The target is a MarR family DNA-binding transcriptional regulator from Alicyclobacillaceae.

Target sequence: MMHSAISEEQVRTFEEVLTKLSRVLQAHSPIKRFGLTPTQAYLLRHLYQEGKTKASDLARVADLSPGAVTQVCDELVKMQMVERKRSQEDRRVVFHEITNKGFEILSGLQQERCNIARQLLTELGSEDAEQFIRLMGRVVEFMEMQPIERKTRQTTDISS

Starting nanobody (VHH), numbered sequentially along the chain: QVQLVESGGGLVQAGGSLRLSCAASESISSFSVMGWFRQAPGPEREFVATIFRNNGKAYYRNSVKGRFTISRDNAKNTVYLQMNNMKPEDTAVYYCAASRSPSAVHYSDFDYWGQGTQVTVSS

Co-folded model of the target and the binder:
Amino acid sequence: MMHSAISEEQVRTFEEVLTKLSRVLQAHSPIKRFGLTPTQAYLLRHLYQEGKTKASDLARVADLSPGAVTQVCDELVKMQMVERKRSQEDRRVVFHEITNKGFEILSGLQQERCNIARQLLTELGSEDAEQFIRLMGRVVEFMEMQPIERKTRQTTDISS
Amino acid sequence: QVQLVESGGGLVQAGGSLRLSCAASESISSFSVMGWFRQAPGPEREFVATIFRNNGKAYYRNSVKGRFTISRDNAKNTVYLQMNNMKPEDTAVYYCAASRSPSAVHYSDFDYWGQGTQVTVSS
Repeated sequence: MMHSAISEEQVRTFEEVLTKLSRVLQAHSPIKRFGLTPTQAYLLRHLYQEGKTKASDLARVADLSPGAVTQVCDELVKMQMVERKRSQEDRRVVFHEITNKGFEILSGLQQERCNIARQLLTELGSEDAEQFIRLMGRVVEFMEMQPIERKTRQTTDISS
Repeated sequence: QVQLVESGGGLVQAGGSLRLSCAASESISSFSVMGWFRQAPGPEREFVATIFRNNGKAYYRNSVKGRFTISRDNAKNTVYLQMNNMKPEDTAVYYCAASRSPSAVHYSDFDYWGQGTQVTVSS
């Protein structure tokens, strides 16, 4: 009957490990080694997925001011990862599009993520790696089904 | 079941050309990205070229840019790789791959693969 009880020590240990894991994963992120900020990487990935995109749409999806998105895009253009074209139909409209160099950077980032994953799973060994992936998958599935409180509290003040 | 079948591989002299074909068992318009990867001795498949369904945008490995051209024919459910001015370093098994994700940028992002076709470039 009591075989399903979760101890307070298990809860505390889980929170400690999760916090440390988040910090370690950020510290080992390859984005900086590829010369990018997280925002630059996000916009580059968006341009890859969606194709050429208007500056105003980039500002909206990144939740940035028009000036901020212009600054980020200027740097990506300078790095030759993004090219900029004016619309022939409306010269006030500027499109941004990922270049082949930008694609290579995204592919390199994914390669490094795979390298890190391979190294970690190899350290665990095949049997433990299989179990770890299975358990992580169950956790992700559970968390994706949970409501996000900030969306449900948009109209209510939080004073606690 | 999605099946991808490559053809057109073989032996070619340096400087020569080959055209690879990849026939799909379902409409290629169901995939966001299709492409070609190659594998020489080693555990990882090397990106060669990809093409997007929506806008036809293609991306190439730098060492093949200007020499290789990826294209598609939706009516024939086929993707092609035209390989010109071939070099011995292009020797590999070439794989056709497809993904339903528009974010696919690396071989690990592709779920559907062909059996591979050998391409050998002699000097």

Every structure and outcome here reflects a prediction model's view of the interface, not a lab measurement.

The first design made two changes in the binder's CDR2, F52W and Y59V, and was predicted to be very harmful to binding compared with the starting nanobody, the initial reference. Phe52 and Tyr59 had both rested against target Tyr48, with Tyr59 also reaching target Ile98 and Phe103. The variant could not be placed reliably, so its contacts are unknown. Tryptophan may have crowded this patch, or valine may have left it underfilled.

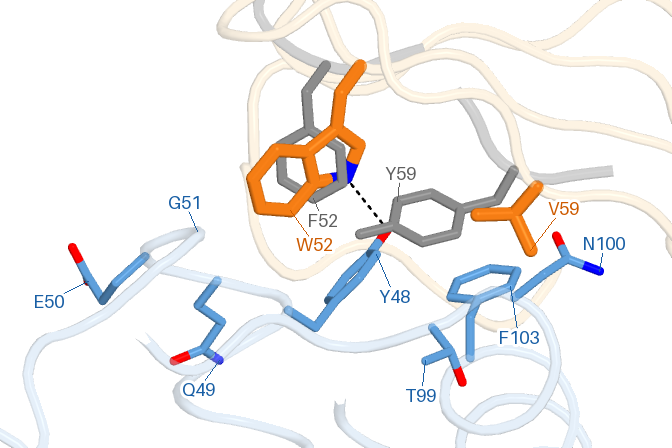
F52W and Y59V near target Tyr48 and Phe103, with old side chains in gray, new ones in orange and target residues in blue. These views use one predicted model apiece and draw its polar contacts as dashes; the text follows the consensus of the predictions, so the two can differ.

K57G and Y59F in the binder weakened predicted binding. Phe59 kept the tyrosine's packing partners, but glycine could not replace the salt bridge from Lys57 to target Glu97. Hydrogen bonds from binder Asn62 to target Glu104 and from the binder's Val105 backbone to target Ser107 also disappeared. The lost charge, a floppier CDR2 or the missing hydroxyl could each have contributed.

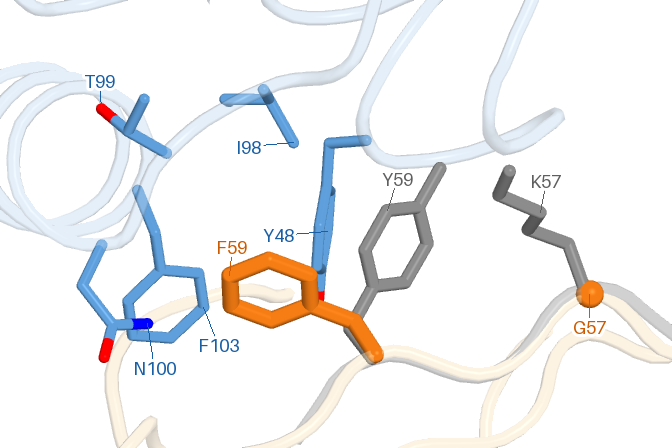
K57G and Y59F near target Tyr48, Ile98 and Phe103, with the old binder laid onto the new pose.

With P102R and V105T in CDR3, the binder was expected to be tighter than the reference. Pro102 had only grazed target Tyr48 and Gln49, whereas Arg102 formed a salt bridge with target Glu50 and a hydrogen bond to the Gln49 backbone. Thr105, similar in shape to valine, kept the same contacts, which makes the new charge pair the likelier explanation. This design became the reference.

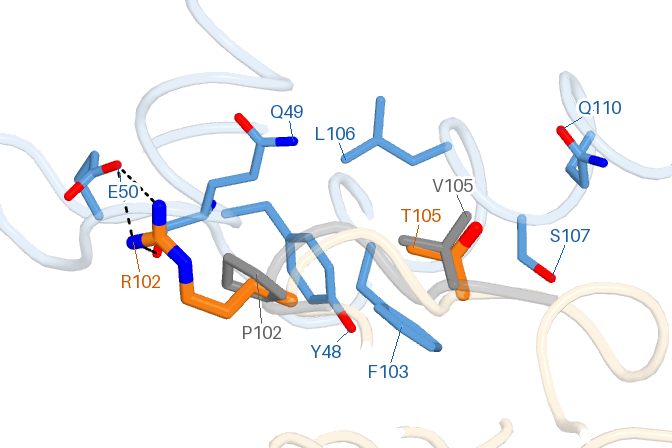
P102R and V105T beside target Gln49, Glu50, Phe103 and Ser107.

For binding to the target, T105F with D109N was modelled as harmful. Phe105 still lay against target Tyr48, Phe103 and Leu106 and kept its backbone bond to Ser107, but its packing shifted from Ser107 to Gln110. Binder Asn109 hardly reached target Gln110, which the aspartate had leaned on. The ring may have been too bulky, though the loss of the acid could also have mattered.

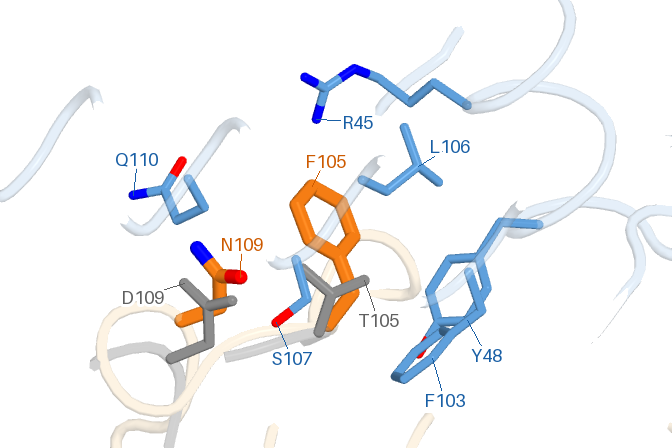
T105F and D109N near target Tyr48, Phe103, Ser107 and Gln110.

T50N and F52M in the binder's CDR2 strengthened predicted binding. Thr50 had merely brushed target Phe103, while Asn50 packed against it and hydrogen-bonded to target Tyr48. Met52 stayed on Tyr48, where a flexible chain may fit more easily than a rigid ring. Binder Asn54 and Asp109 gained hydrogen bonds to the target's Gln49 backbone and Gln110, respectively, although Asn62 lost its backbone bond to target Glu104. Both changes were carried forward.

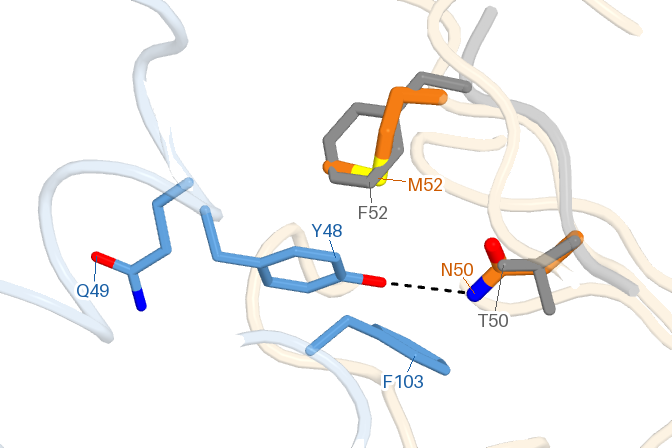
T50N and F52M beside target Tyr48, Gln49 and Phe103.

The design with H106Y and S108L, both in CDR3, was computed to bind more tightly than the reference. Tyr106 gave up histidine's hydrogen bond to target Gln111 but covered Cys114 as well as Gln110 and Gln111. Leu108 also settled against target Cys114, which serine had scarcely touched. Broader nonpolar coverage of this helix plausibly outweighed the lost bond, and the backbone bond from binder Asn62 to target Glu104 returned too. This became the new reference.

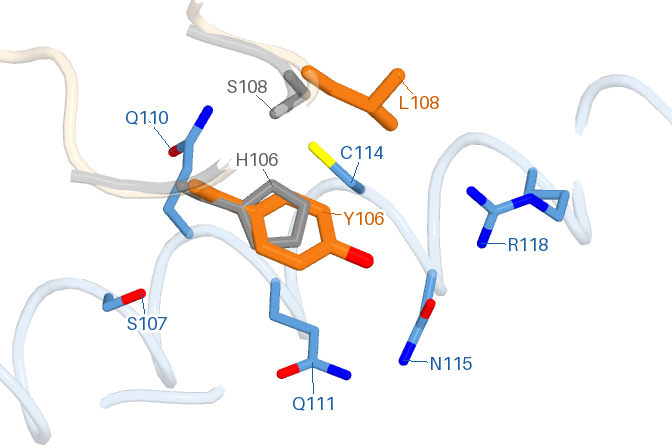
H106Y and S108L along target Gln110, Gln111 and Cys114.

T105D together with D109F was predicted to be very harmful to binding. Thr105 had nestled against target Tyr48, Phe103 and Ser107, and Asp109 had hydrogen-bonded to target Gln110. No dependable pose emerged for the variant. Burying a carboxylate between aromatic rings would probably be costly, and a phenylalanine side chain cannot supply aspartate's hydrogen bond.

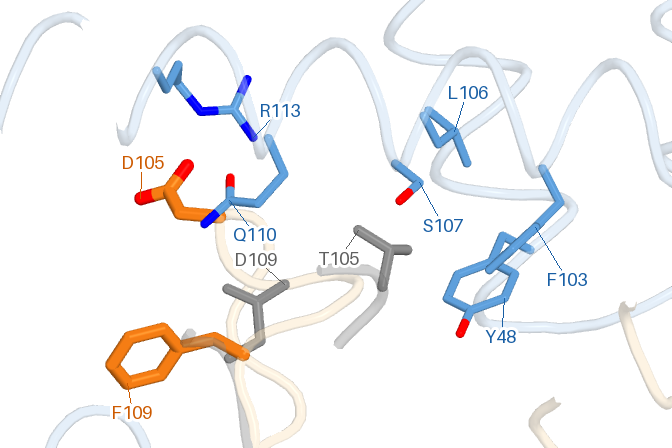
T105D and D109F laid onto the earlier design's pose, near target Tyr48, Phe103 and Gln110.

M52F and Y106H, which restored two starting residues, greatly weakened predicted binding. Phe52 still met target Tyr48, and His106 kept all the tyrosine's partners while adding a hydrogen bond to target Gln111, so the direct contacts explain little. Nearby, binder Asn50 and Lys57 lost packing against target Phe103 and Glu97, and Asn54 lost its bond to target Gln49. The ring at 52 may have unsettled CDR2, but its effect was not separated from that of Y106H.

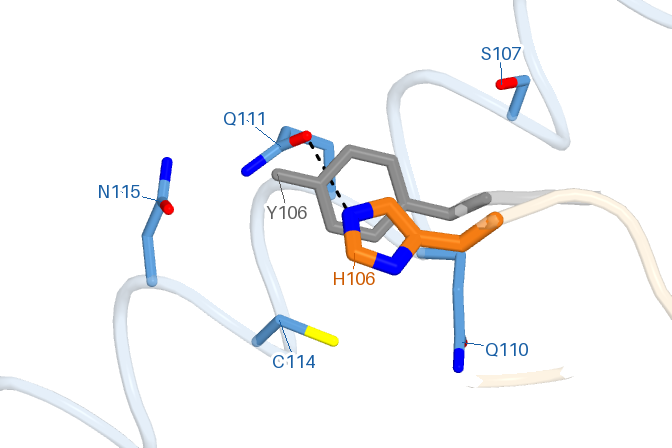
Y106H beside target Gln110, Gln111 and Cys114.

With N50V and Y106N, the binder was expected to be far looser than the reference. Val50 stayed against target Phe103 but could not hydrogen-bond to Tyr48. Asn106 bonded to target Gln111 but no longer reached Cys114. Either loss could have mattered, and the new polar contact evidently did not compensate.

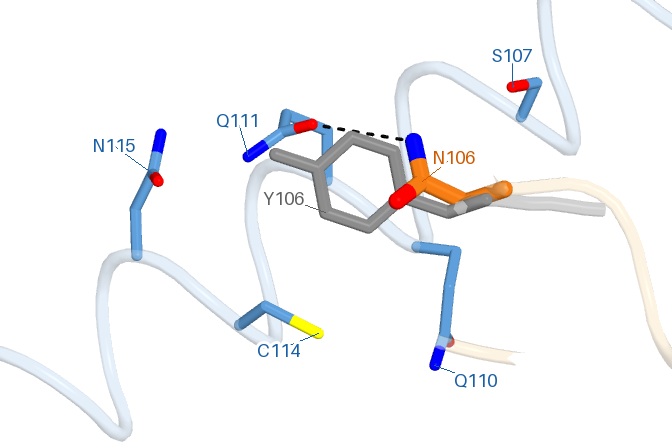
Y106N beside target Gln110, Gln111 and Cys114.

For binding to the target, R100A with L108H in CDR3 was computed to be harmful. Neither residue at binder position 100 held a steady target contact. His108 still touched target Cys114, while binder Asn62 lost its backbone bond to target Glu104. The more polar histidine may suit the cysteine less well than leucine, or Arg100 may have helped indirectly.

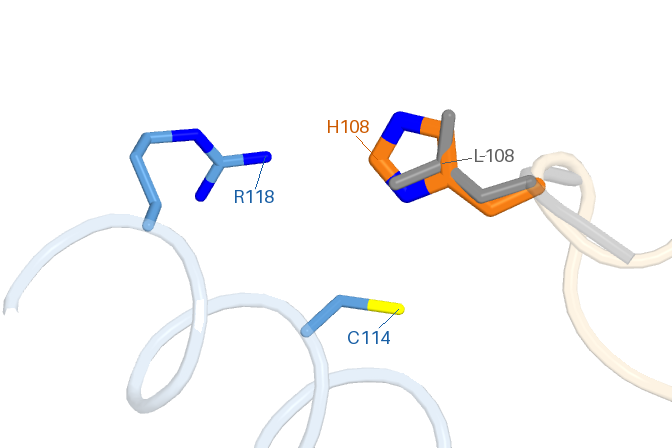
L108H near target Cys114 and Arg118.

R102K and S103R in the binder left predicted binding about as it was. Lys102 preserved both the packing against target Gln49 and the salt bridge to Glu50, suggesting that either positive side chain can serve. Arg103 traded serine's hydrogen bond to target Gln49 for packing, and the Asn62 backbone bond to target Glu104 dropped out again. Neither change was kept.

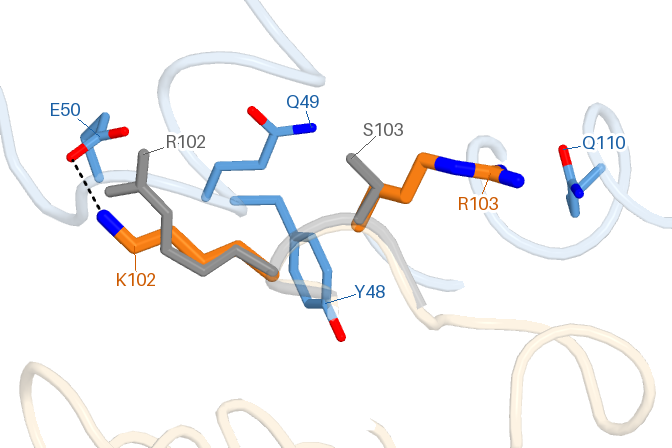
R102K and S103R near target Tyr48, Gln49 and Glu50.

The design with R100D and D109E was modelled as looser than the reference. Glu109 still lay against target Gln110 but lacked aspartate's hydrogen bond, and Asp100, like arginine, made no lasting contact. Binder Ser103 and Thr105 also lost their hydrogen bonds to target Gln49 and Ser107. Reversing one charge and lengthening another side chain may have shifted CDR3.

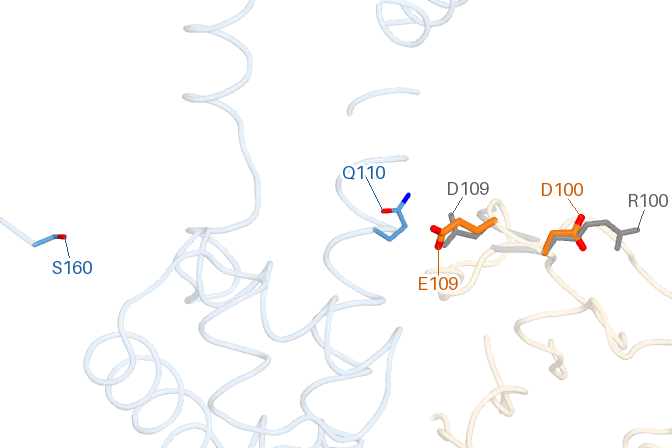
R100D and D109E with target Gln110 and Ser160.

N50Y combined with Y106H was predicted to do great harm to binding. Tyr50 retained contact with target Phe103 but lost the bond to Tyr48, while His106 bonded to target Gln111 and let go of Cys114. In the binder's framework, Asn62 and Lys65 lost contacts with target Glu104 and Asn100. Crowding at 50 and poorer coverage at 106 are both plausible causes.

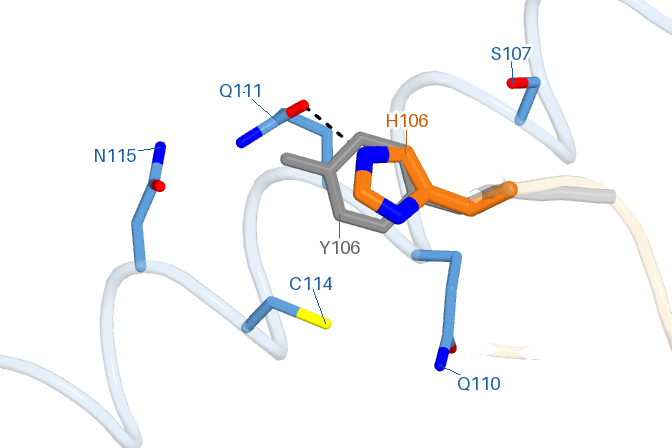
Y106H among target Ser107, Gln110, Gln111 and Cys114.

Y59W and D109T in the binder weakened modelled binding. Trp59 added target Asn100 to the tyrosine's partners, Thr109 kept a hydrogen bond to target Gln110, and new hydrogen bonds appeared elsewhere. However, binder Asn50 and Lys57 lost packing against target Phe103 and Glu97, and Asn62 lost its backbone bond to target Glu104. The larger ring may have gained its contact at its neighbours' expense.

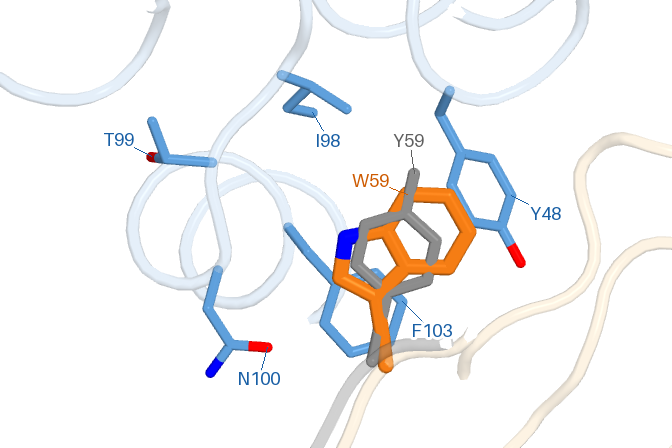
Y59W beside target Tyr48, Ile98, Asn100 and Phe103.

With A104G and T105S in CDR3, the binder was expected to be far looser than the reference. The backbone bonds to target Tyr48 and Ser107 survived, and Ser105 touched the same residues as threonine, so the contacts do not account for the drop. Each change removed a methyl group, which could have made the loop more mobile and its fit less snug.

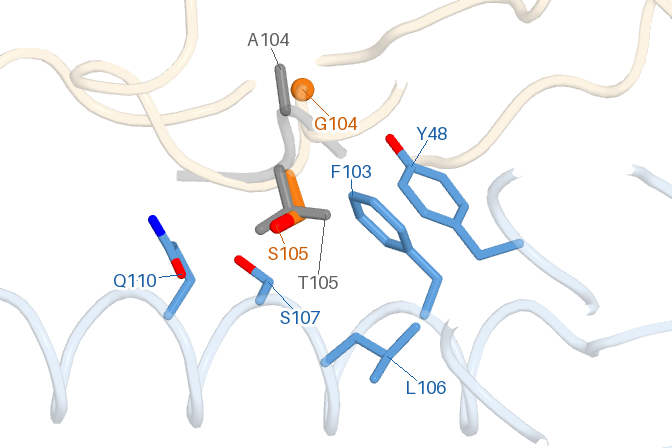
A104G and T105S near target Tyr48, Phe103 and Ser107.

For predicted binding, N50V with S103A was largely inconsequential, and the reference stayed. Val50 kept its contact with target Phe103 and binder Thr105 picked up target Leu106, while the hydrogen bonds from Asn50 to target Tyr48 and from Ser103 to target Gln49 were lost. Those bonds therefore looked dispensable, which points to Y106N as the likelier problem in the earlier design containing N50V.

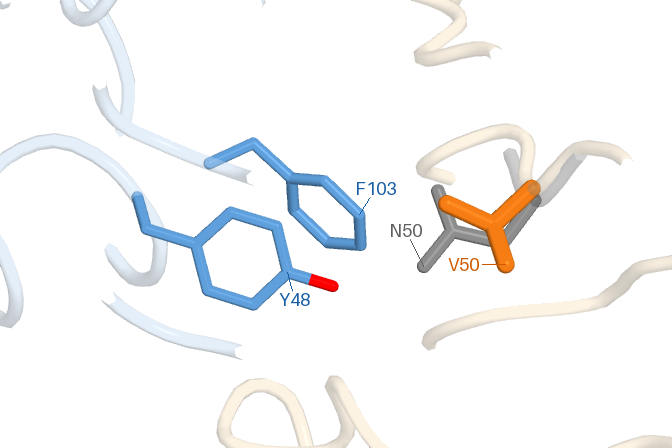
N50V beside target Tyr48 and Phe103.

K57Y and Y106Q in the binder sharply weakened computed binding. Tyr57 still packed against target Glu97 but offered a neutral hydrogen bond in place of the salt bridge. Gln106 touched target Gln110 and Gln111 and missed Cys114. Both losses may have counted, and the result matched the other large drops seen when Tyr106 was replaced.

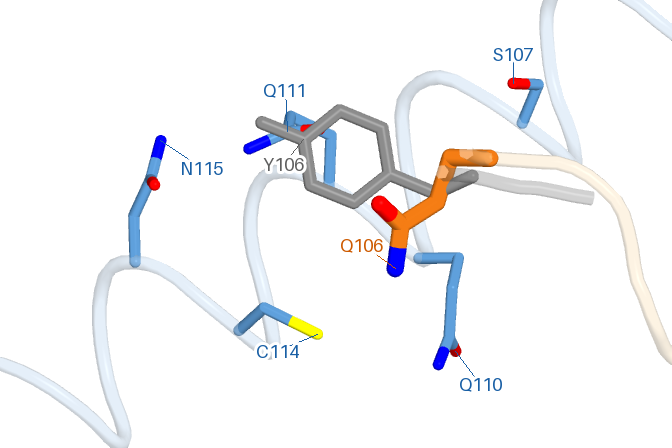
Y106Q beside target Gln110, Gln111 and Cys114.

The design with R102K and T105V was predicted to be on par with the reference and was not adopted. Lys102 again paired with target Glu50. Val105 kept threonine's contacts and added target Leu106 and Gln110, while binder Asn62 lost its backbone bond to target Glu104. The branched shape at 105 seemed to matter more than the hydroxyl, suggesting that the earlier gain with P102R and V105T came mostly from position 102.

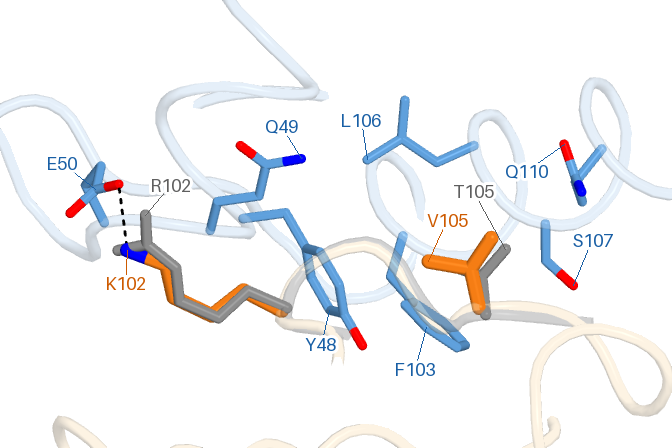
R102K and T105V near target Glu50, Phe103, Leu106 and Ser107.

The best design overall carried T50N, F52M, P102R, V105T, H106Y and S108L. It was predicted to bind far better than the starting nanobody, with a confidently modelled interface.

Final sequence: QVQLVESGGGLVQAGGSLRLSCAASESISSFSVMGWFRQAPGPEREFVANIMRNNGKAYYRNSVKGRFTISRDNAKNTVYLQMNNMKPEDTAVYYCAASRSRSATYYLDFDYWGQGTQVTVSS

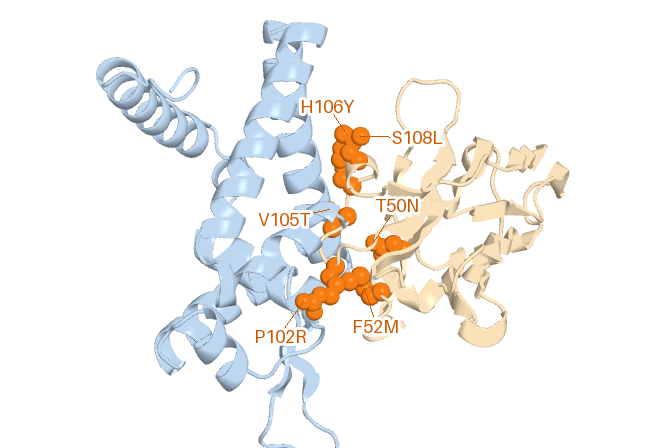
The whole final complex, with the target in pale blue, the binder in pale orange and the side chains that differ from the start as orange spheres.

The predictions favor a binder that fits closely around target Tyr48 and Phe103. On the binder, that means Tyr59, a flexible methionine at 52, a modest side chain such as asparagine or valine at 50, Ala104, and threonine or valine at 105, supported by framework Phe47. They also favor positive charges facing the target's acids, with Lys57 opposite Glu97 and arginine or lysine at 102 opposite Glu50. Along the target helix from Gln110 to Cys114, they prefer binder Tyr106 and Leu108 for packing and Asp109 as a short hydrogen-bonding partner. Binder position 103 appears tolerant.

Because the changes came in pairs, these individual preferences remain inferences. With that caution, the predictions argue against tryptophan at binder position 52 or 59, tyrosine at 50, trimming 104 and 105, a bulky or charged residue at 105, and replacing Lys57, Arg100 or Asp109. Above all, they disfavor trading Tyr106 for a smaller polar side chain: every design that did so fared far worse, even when it gained a hydrogen bond to target Gln111.